# Fitting a minibinder to the charged surface of SdhE

How can one small protein complement an acidic patch, a stretch of exposed backbone and a helix bearing both arginine and tyrosine? Each calls for different chemistry, and any polar group taken out of water needs a new partner. This was the problem posed by a site on the FAD assembly factor SdhE from Alphaproteobacteria.

Target sequence: MDNQRKRLRYQSWHRGTKELDFLLGKFFDAQEARFSSKDLTLYQQLLEEDDYDLYQWLTINASAFPKHYDCLIKRIQIFHQHKAMS

Starting 94-residue minibinder: GLSLEEAKELAKKELRENGYSEEEIEKIFRNAIVREGKAVKFAYLHEPKEKPDGGTTREVIEIRVVNGKVEVRNFTIRNEEELEEFYRELDSAQ

Predicted structure:
């Protein structure tokens, strides 16, 4: 695993709350192998967002979030919705 | 227990092994707030960022070293109340 992926994995799992750790860390562990270079850059930007905003975007289906995150946030939401149903 | 220097080296090693560059590590530890107690704590507050509504936030990396174990958290401080709580927690015994 390269240093960028190591750093993003670490940041995903070492948030200010356990809830965010699971939302981001579980997703990244499951999906990072499918990320393009562009996906990694966008994910890195997402991890720099306010933790309160991240939690709202990832857990509230009707929440407004920046359009450039649309695909990425929906992937994270769907990952957790699918897992919660199983 | 661990000396400050030993705790710092363990903390640097943790970050290095997890993809942090030497430049970042040096910047963090050169500028970190340090608290020594049962745990050795390092806290680096990034420069404030302005939000569109005029508020400011700061990214924080907080590192605790206790019994040779390193714990790292990355989070944001959104206002003065959260900043005061952060300092209160940082100053607490463990």
């Amino acid at each position: 695993m390269d240093n960028q992926r190591k750093r993003l994995r670490y940041q995903s799992w070492h948030r200010g709350t356990k809830e965010l750790d699971f939302l981001l860390g579980k997703f990244f562990d499951a999906q990072e192998a499918r990320f393009s270079s562009k996906d990694l850059t966008l994910y890195q930007q997402l991890l720099e967002e306010d933790d309160y905003d991240l939690y709202q975007w990832l857990t509230i289906n009707a929440s407004a979030f920046p359009k450039h995150y649309d695909c990425l946030i929906k992937r994270i939401q769907i990952f957790h919705q699918h897992k919660a149903m199983s | 227990g661990l000396s400050l220097e030993e705790a710092k080296e363990l903390a640097k090693k943790e970050l290095r092994e997890n993809g942090y560059s030497e430049e970042e590590i040096e910047k963090i530890f050169r500028n970190a707030i340090v608290r020594e107690g049962k745990a050795v704590k390092f806290a680096y507050l990034h420069e404030p960022k302005e939000k569109p509504d005029g508020g400011t936030t700061r990214e924080v990396i907080e590192i605790r070293v206790v019994n040779g174990k390193v714990e790292v958290r990355n989070f944001t401080i959104r206002n003065e109340e959260e900043l005061e709580e952060f300092y209160r927690e940082l100053d607490s015994a463990q």

All structures and binding outcomes here were computed, and none was measured in an assay.

On the target, the helix presented Arg7 and Tyr10, a loop offered the backbone of His14 to Gly16, and the acidic patch ran from Glu48 to Asp53. Each variant was made by mutating the template, the best binder so far, and was compared with it. Mutations were carried forward only where stated.

## K51Y/F75G

In the starting binder, Lys51 formed salt bridges with target Asp50 and Asp53, while Phe75 rested against target Gly16. Much weaker binding was computed for K51Y/F75G. The variant could not be placed reliably on the target. Losing a complementary charge and putting flexible glycine in a strand were both plausible causes.

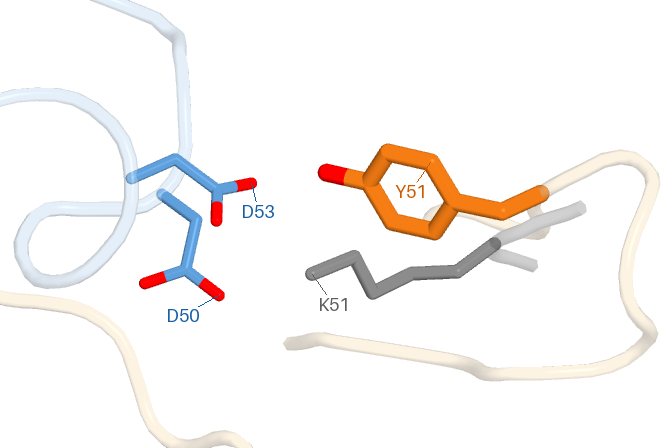
K51Y is overlaid on the earlier design's pose, with the old side chain gray, the new one orange, and target Asp50 and Asp53 blue. Throughout, dashed lines are the polar contacts of just the one model drawn; the text goes by what most predictions agree on, which may be fewer bonds.

## F75D

Here binder Phe75 alone was changed, removing its ring from beside target Gly16. Once F75D was introduced, the design became a weaker binder in the prediction. The new carboxylate lay near target Asp51, and binder Thr76 and Arg78 lost contacts with target Asp50. Repulsion between like charges probably disturbed this end of the strand.

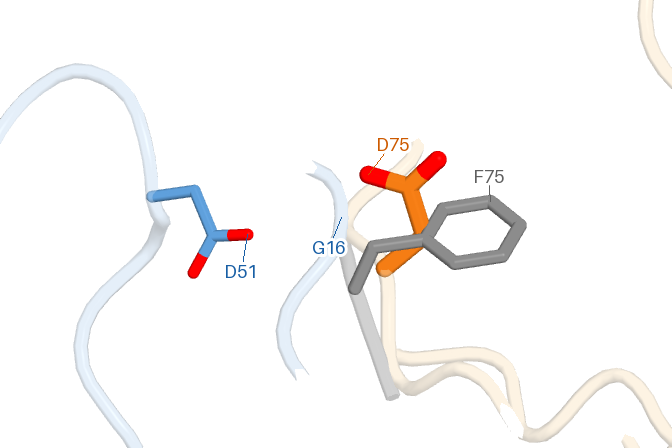
F75D is shown with target Gly16 and Asp51.

## T76I

Binder Thr76, on the fifth strand, hydrogen-bonded to target Asp50 and the backbone of Asp51. The T76I variant's affinity was estimated to be lower than the template's. Isoleucine lay against target Glu48 and Asp50 without either bond, and binder Asn74 lost its backbone pairing with target Gly16. Hydrocarbon was apparently a poor substitute for a hydroxyl among these acids.

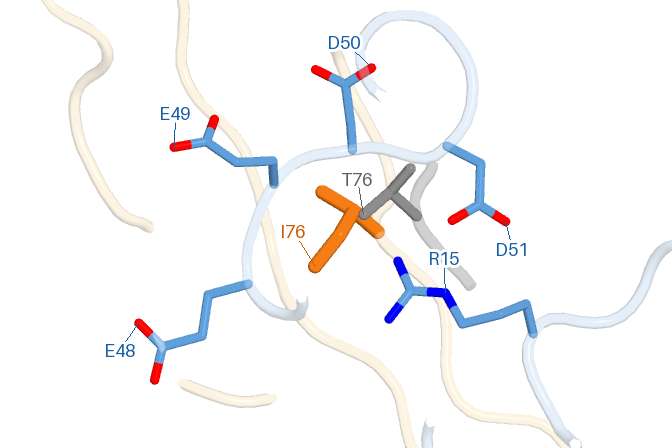
T76I is shown with target Arg15 and Glu48 through Asp51.

## K49N/V72T

Binder Lys49 grazed target Glu48, and binder Val72 sat against target Tyr10. Relative to the template, K49N/V72T made the predicted interaction much weaker. No dependable binding geometry emerged. Threonine resembles valine in shape but is more polar, which may have suited the ring less, although the lost positive charge could also have mattered.

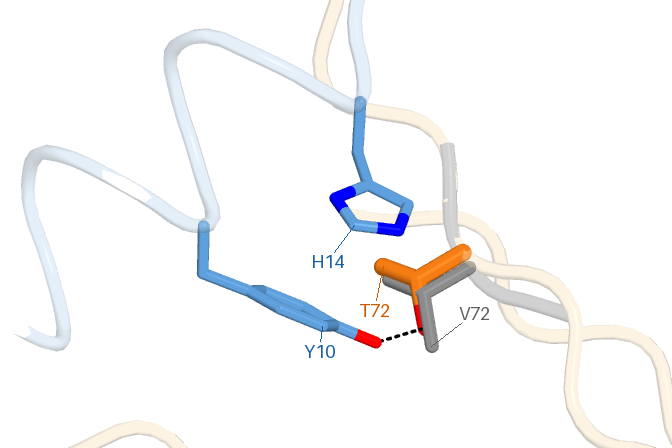
V72T is shown with target Tyr10 and His14.

## E14Q/E24P

Binder Glu14 lay against target Tyr10 and hydrogen-bonded to it, while binder Glu24 formed a salt bridge with target Arg7. The calculation for E14Q/E24P gave far weaker binding, with no trustworthy model of the complex. Proline cannot form that bridge and may have distorted the second helix, but its effect could not be separated from glutamine's.

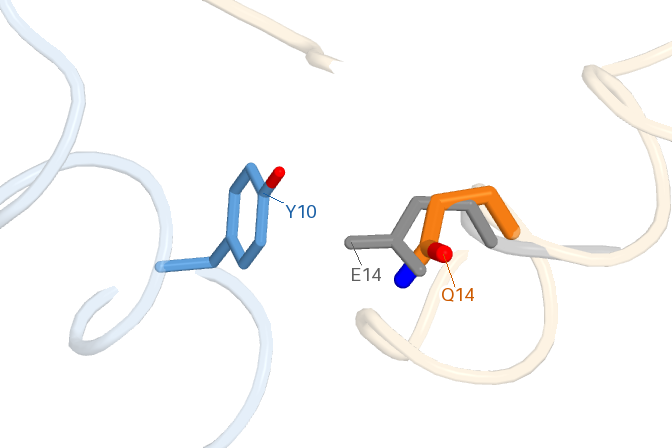
E14Q is shown with target Tyr10.

## E17T/N18S

In the binder's first helix, Glu17 brushed target Lys6, while Asn18 contacted target Tyr10 and shared a backbone hydrogen bond with target Arg7. With E17T/N18S introduced, the design was predicted to bind much more weakly. Its position on the target was uncertain. Both replacements are relatively poor helix formers and may have loosened this segment.

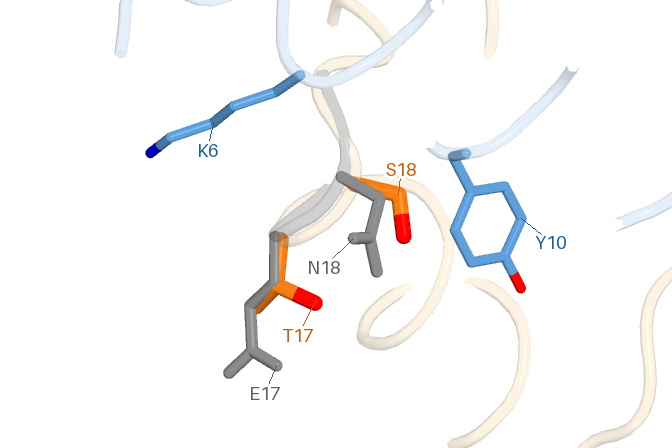
E17T/N18S is shown with target Lys6 and Tyr10.

## N18Y/N74H

Binder Asn18 met target Arg7 and Tyr10, whereas binder Asn74 paired with the backbone of target His14 and Gly16. The N18Y/N74H variant's affinity was estimated to be far below the template's. No reliable arrangement was found, so crowding by the two larger rings remained only a possible explanation.

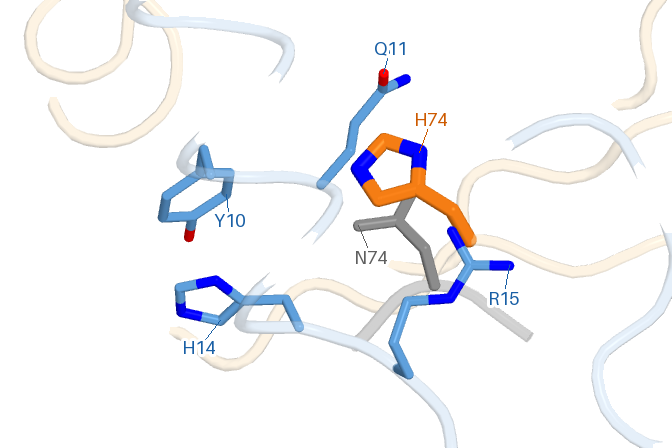
N74H is shown with target Tyr10, Gln11, His14 and Arg15.

## L2K/T57N

Binder Leu2 had no lasting contact with the target, and Thr57, on the fourth strand, only skimmed target Asp50. Relative to the template, L2K/T57N made the modelled interaction much stronger, and this variant became the template.

Asn57 hydrogen-bonded to the backbone of target Glu48 and settled against Asp50. Binder Thr76 exchanged its hydrogen bond to target Asp50 for packing and a further hydrogen bond with target Asp51. An amide reaches farther than threonine's hydroxyl, which may have allowed the new bond to Glu48. Lys2 still made no steady contact, but neither mutation was tested alone, so the gain belonged to the pair.

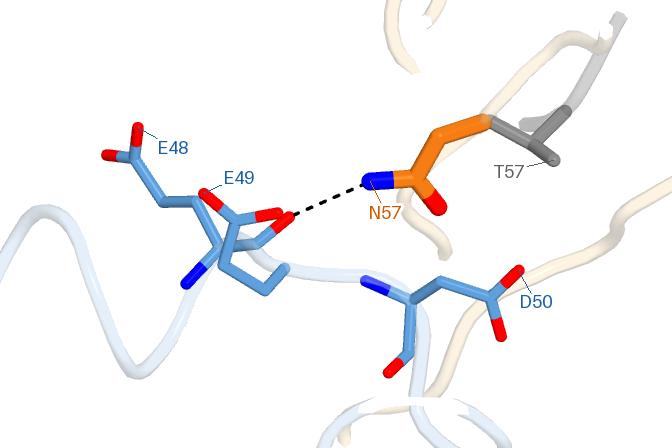
T57N is shown with target Glu48, Glu49 and Asp50.

## E14D/L15F

Binder Glu14 held target Tyr10 through packing and a hydrogen bond, while neighbouring Leu15 scarcely reached it. Much weaker binding was computed for E14D/L15F. Asp14 kept the bond but lost the packing, and Phe15 remained peripheral. Elsewhere, binder Lys49 and Asn57 lost bonds to target Glu48, and new hydrogen bonds to target Gln11 and Asp50 apparently did not compensate.

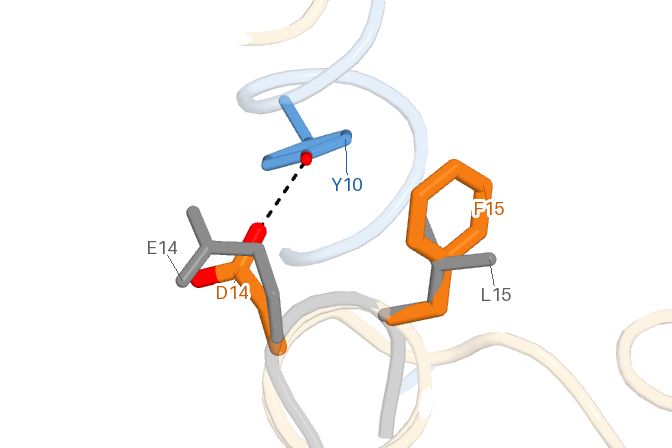
E14D/L15F is shown with target Tyr10.

## E14D

This mutation shortened binder Glu14, the partner of target Tyr10, while leaving Leu15 intact. Once E14D was introduced, the design became a much weaker binder in the model. Again the hydrogen bond survived and the packing disappeared. Because the charge was unchanged, glutamate's extra methylene probably mattered by laying the side chain against the ring.

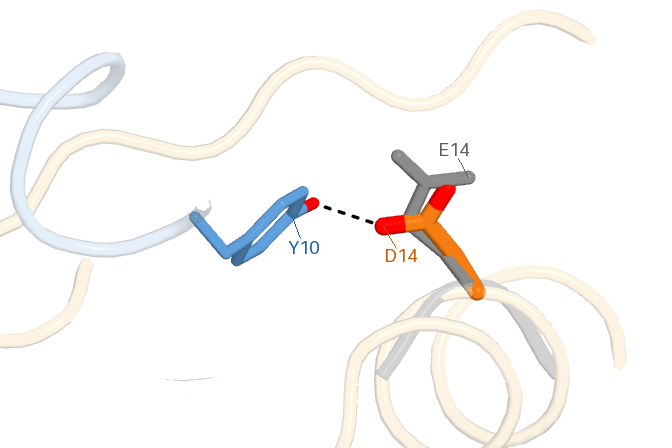
E14D is shown with target Tyr10.

## E59D/N74V

Binder Glu59 pressed against the like-charged target Glu48, and binder Asn74 bonded to the backbone of target His14 and Gly16. The E59D/N74V variant's estimated affinity was much lower than the template's. Asp59 hardly reached Glu48, and Val74 retained only the backbone pairing with His14. Binder Lys49, Asn57 and Thr76 also lost polar contacts. Valine's inability to form side-chain hydrogen bonds may have contributed, though it was not tested separately.

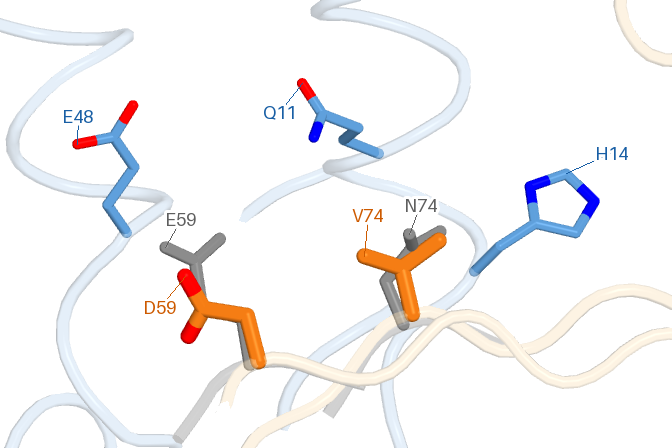
E59D/N74V is shown with target Gln11, His14 and Glu48.

## N18T

Binder Asn18, which touched target Arg7 and Tyr10, was now replaced on its own. Relative to the template, N18T made the predicted interaction far weaker. The complex was too uncertain to assign new contacts. Threonine branches close to the backbone and may have fitted this helical position poorly.

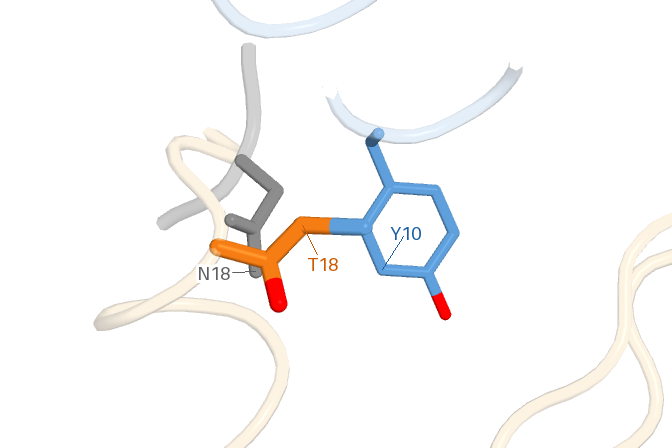
N18T is shown with target Tyr10.

## Y20E

Tyr20, in a binder loop, nestled against target Arg7 and Tyr10. The calculation for Y20E gave much weaker binding. Glutamate made only glancing contact with target Arg7 and Gln11, and binder Glu24 lost its salt bridge to Arg7. Although an acid near arginine might look attractive, the broad ring probably supplied packing and helped position that arginine.

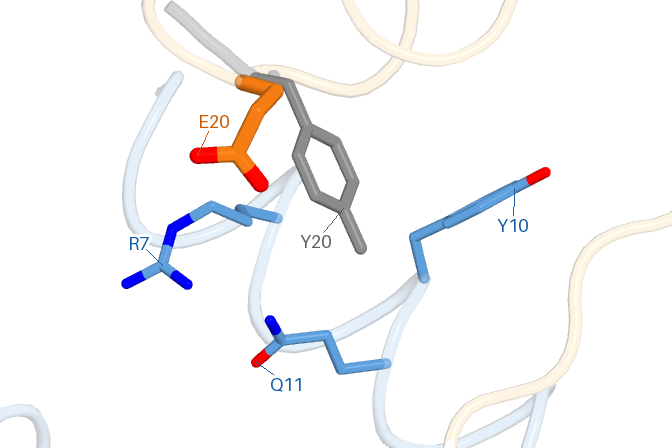
Y20E is shown with target Arg7, Tyr10 and Gln11.

## R73Q/T76N

Binder Arg73 lightly touched target His14 through Gly16, while binder Thr76 lay against target Asp50 and Asp51 and hydrogen-bonded to the latter. With R73Q/T76N in place, the design was predicted to be a far weaker binder. Gln73 stayed marginal. Asn76 still bonded to the Asp51 backbone, but lost its packing there and the bond made by its own backbone. Either that poorer fit or the lost positive charge could have been responsible.

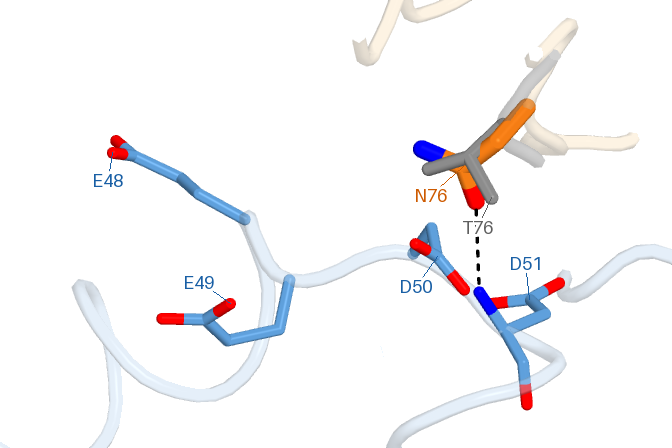
T76N is shown with target Glu48 through Asp51.

## E24A/N57H

Binder Glu24 paired with target Arg7, while binder Asn57 bonded to the backbone of target Glu48 and touched Asp50. Affinity for E24A/N57H was estimated to be lower than for the template. His57 preserved those contacts, added a hydrogen bond to Asp50 and reached target Glu49. However, Ala24 made no steady contact, and binder Thr76 no longer packed against target Asp51. These losses may have outweighed the additions.

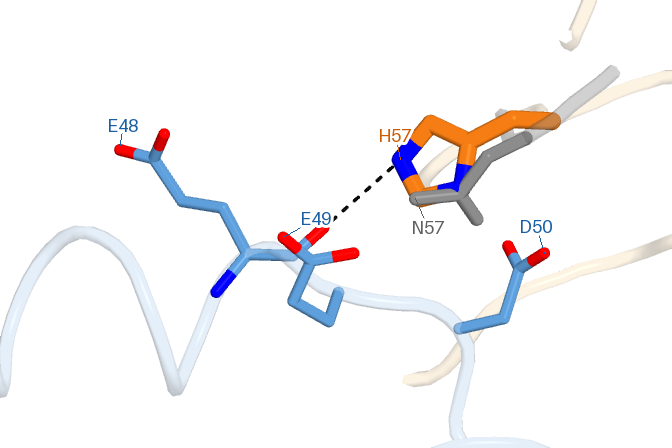
N57H is shown with target Glu48, Glu49 and Asp50.

## E59H

Binder Glu59, on the fourth strand, sat against target Glu48, bringing two negative charges together. Relative to the template, E59H made the predicted interaction stronger, and the mutation was carried forward.

His59 still lay against Glu48 and now hydrogen-bonded to its backbone. Binder Arg73 gained a bond to the backbone of target Gly16, although binder Lys49 lost its salt bridge to Glu48. Histidine probably helped by relieving repulsion while offering a hydrogen-bond donor, which the earlier aspartate could not provide.

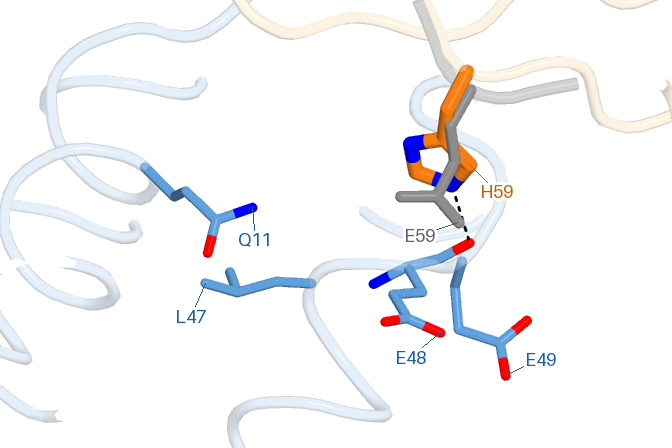
E59H is shown with target Gln11, Leu47, Glu48 and Glu49.

## N57I

Binder Asn57 still bonded to the backbone of target Glu48 and rested on Asp50. Essentially unaltered binding was computed for N57I, and the template was retained. Isoleucine kept the Asp50 contact without the hydrogen bond, and binder Thr76 lost its packing against target Asp51. The contacts did not readily explain this tolerance, though His59 may have made another bond to Glu48 dispensable.

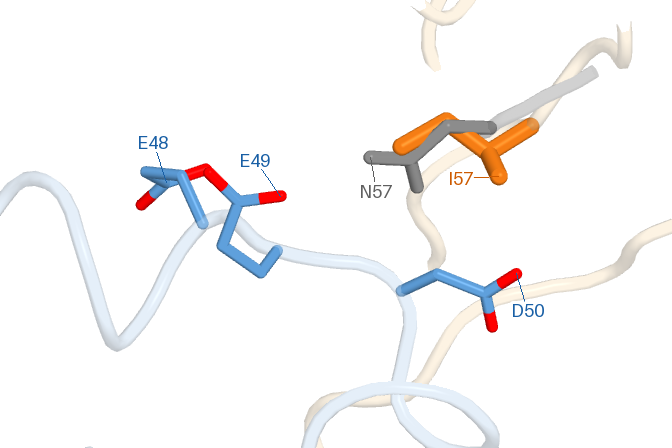
N57I is shown with target Glu48, Glu49 and Asp50.

## K51Y/R73E

Binder Lys51 bridged target Asp50 and Asp53, and binder Arg73 bonded to the backbone of target Gly16. Once K51Y/R73E was introduced, predicted binding became much weaker. Tyr51 only skirted the acidic patch, and Glu73 touched Gly16 without bonding. Binder Asn74 and Phe75 lost contacts with the target loop, though binder Arg78 gained a salt bridge to Asp50. Removing positive charge and loosening the loop pairing probably both carried a cost.

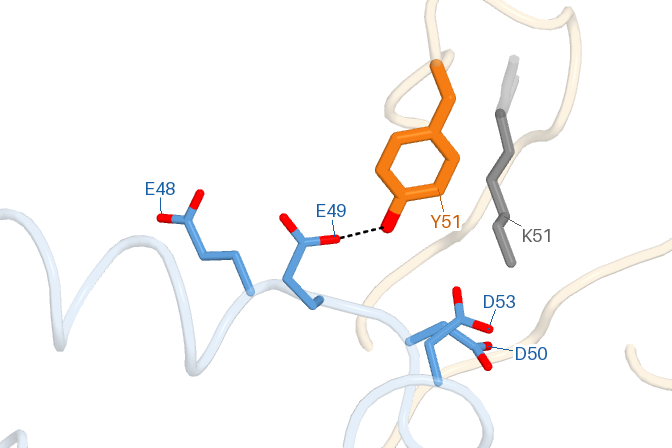
K51Y is shown with target Glu48, Glu49, Asp50 and Asp53.

## N18Y

Binder Asn18, beside target Arg7 and Tyr10, was changed to tyrosine with Asn74 left intact. The N18Y variant's affinity was estimated to be lower than the template's. Tyr18 kept both the backbone bond to Arg7 and the packing against Tyr10, so the contacts did not explain the decline.

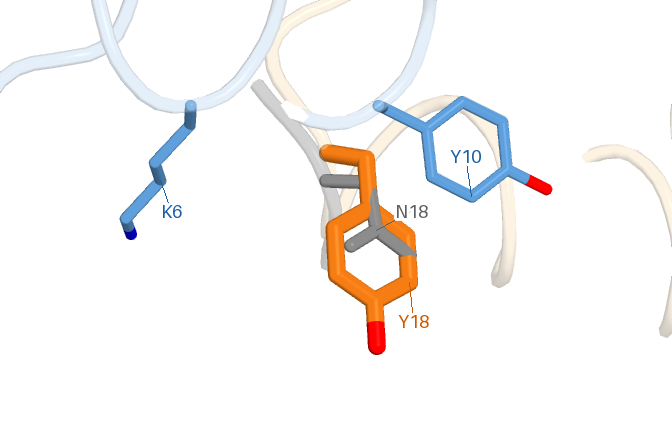
N18Y is shown with target Lys6 and Tyr10.

## What the predictions favored

The best design carried L2K/T57N/E59H. It was predicted to bind much more strongly than the starting binder, and its interface was modelled with confidence.

Final sequence: GKSLEEAKELAKKELRENGYSEEEIEKIFRNAIVREGKAVKFAYLHEPKEKPDGGTNRHVIEIRVVNGKVEVRNFTIRNEEELEEFYRELDSAQ

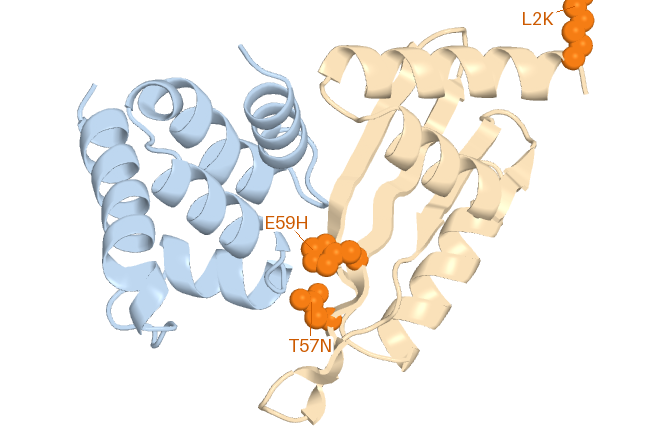
The final complex is shown with the target pale blue, the binder pale orange and the L2K/T57N/E59H side chains as orange spheres.

At the target helix, the predictions favored close packing around Tyr10 by binder Glu14, Asn18, Tyr20 and Val72, with Glu24 opposite target Arg7. Single mutations supported glutamate's length at position 14, asparagine over threonine or tyrosine at 18, and an aromatic ring at 20. Evidence for Glu24 and Val72 came only from paired mutations.

Along the target loop, the favored arrangement had binder Arg73 and Asn74 hydrogen-bonding to exposed backbone, with Phe75 against target Gly16. At the acidic patch, it combined a positive charge from binder Lys51, a small hydroxyl-bearing side chain at Thr76, packing from Arg78, and histidine in place of an acid at 59. Binder position 57 accepted either asparagine or isoleucine once His59 was present.

The predictions argued against placing acids beside the target's acids, shortening side chains that covered its Tyr10, or giving up established salt bridges. Overall, they favored a binder that fitted snugly around the tyrosine and offered hydrogen-bond partners to the target's backbone.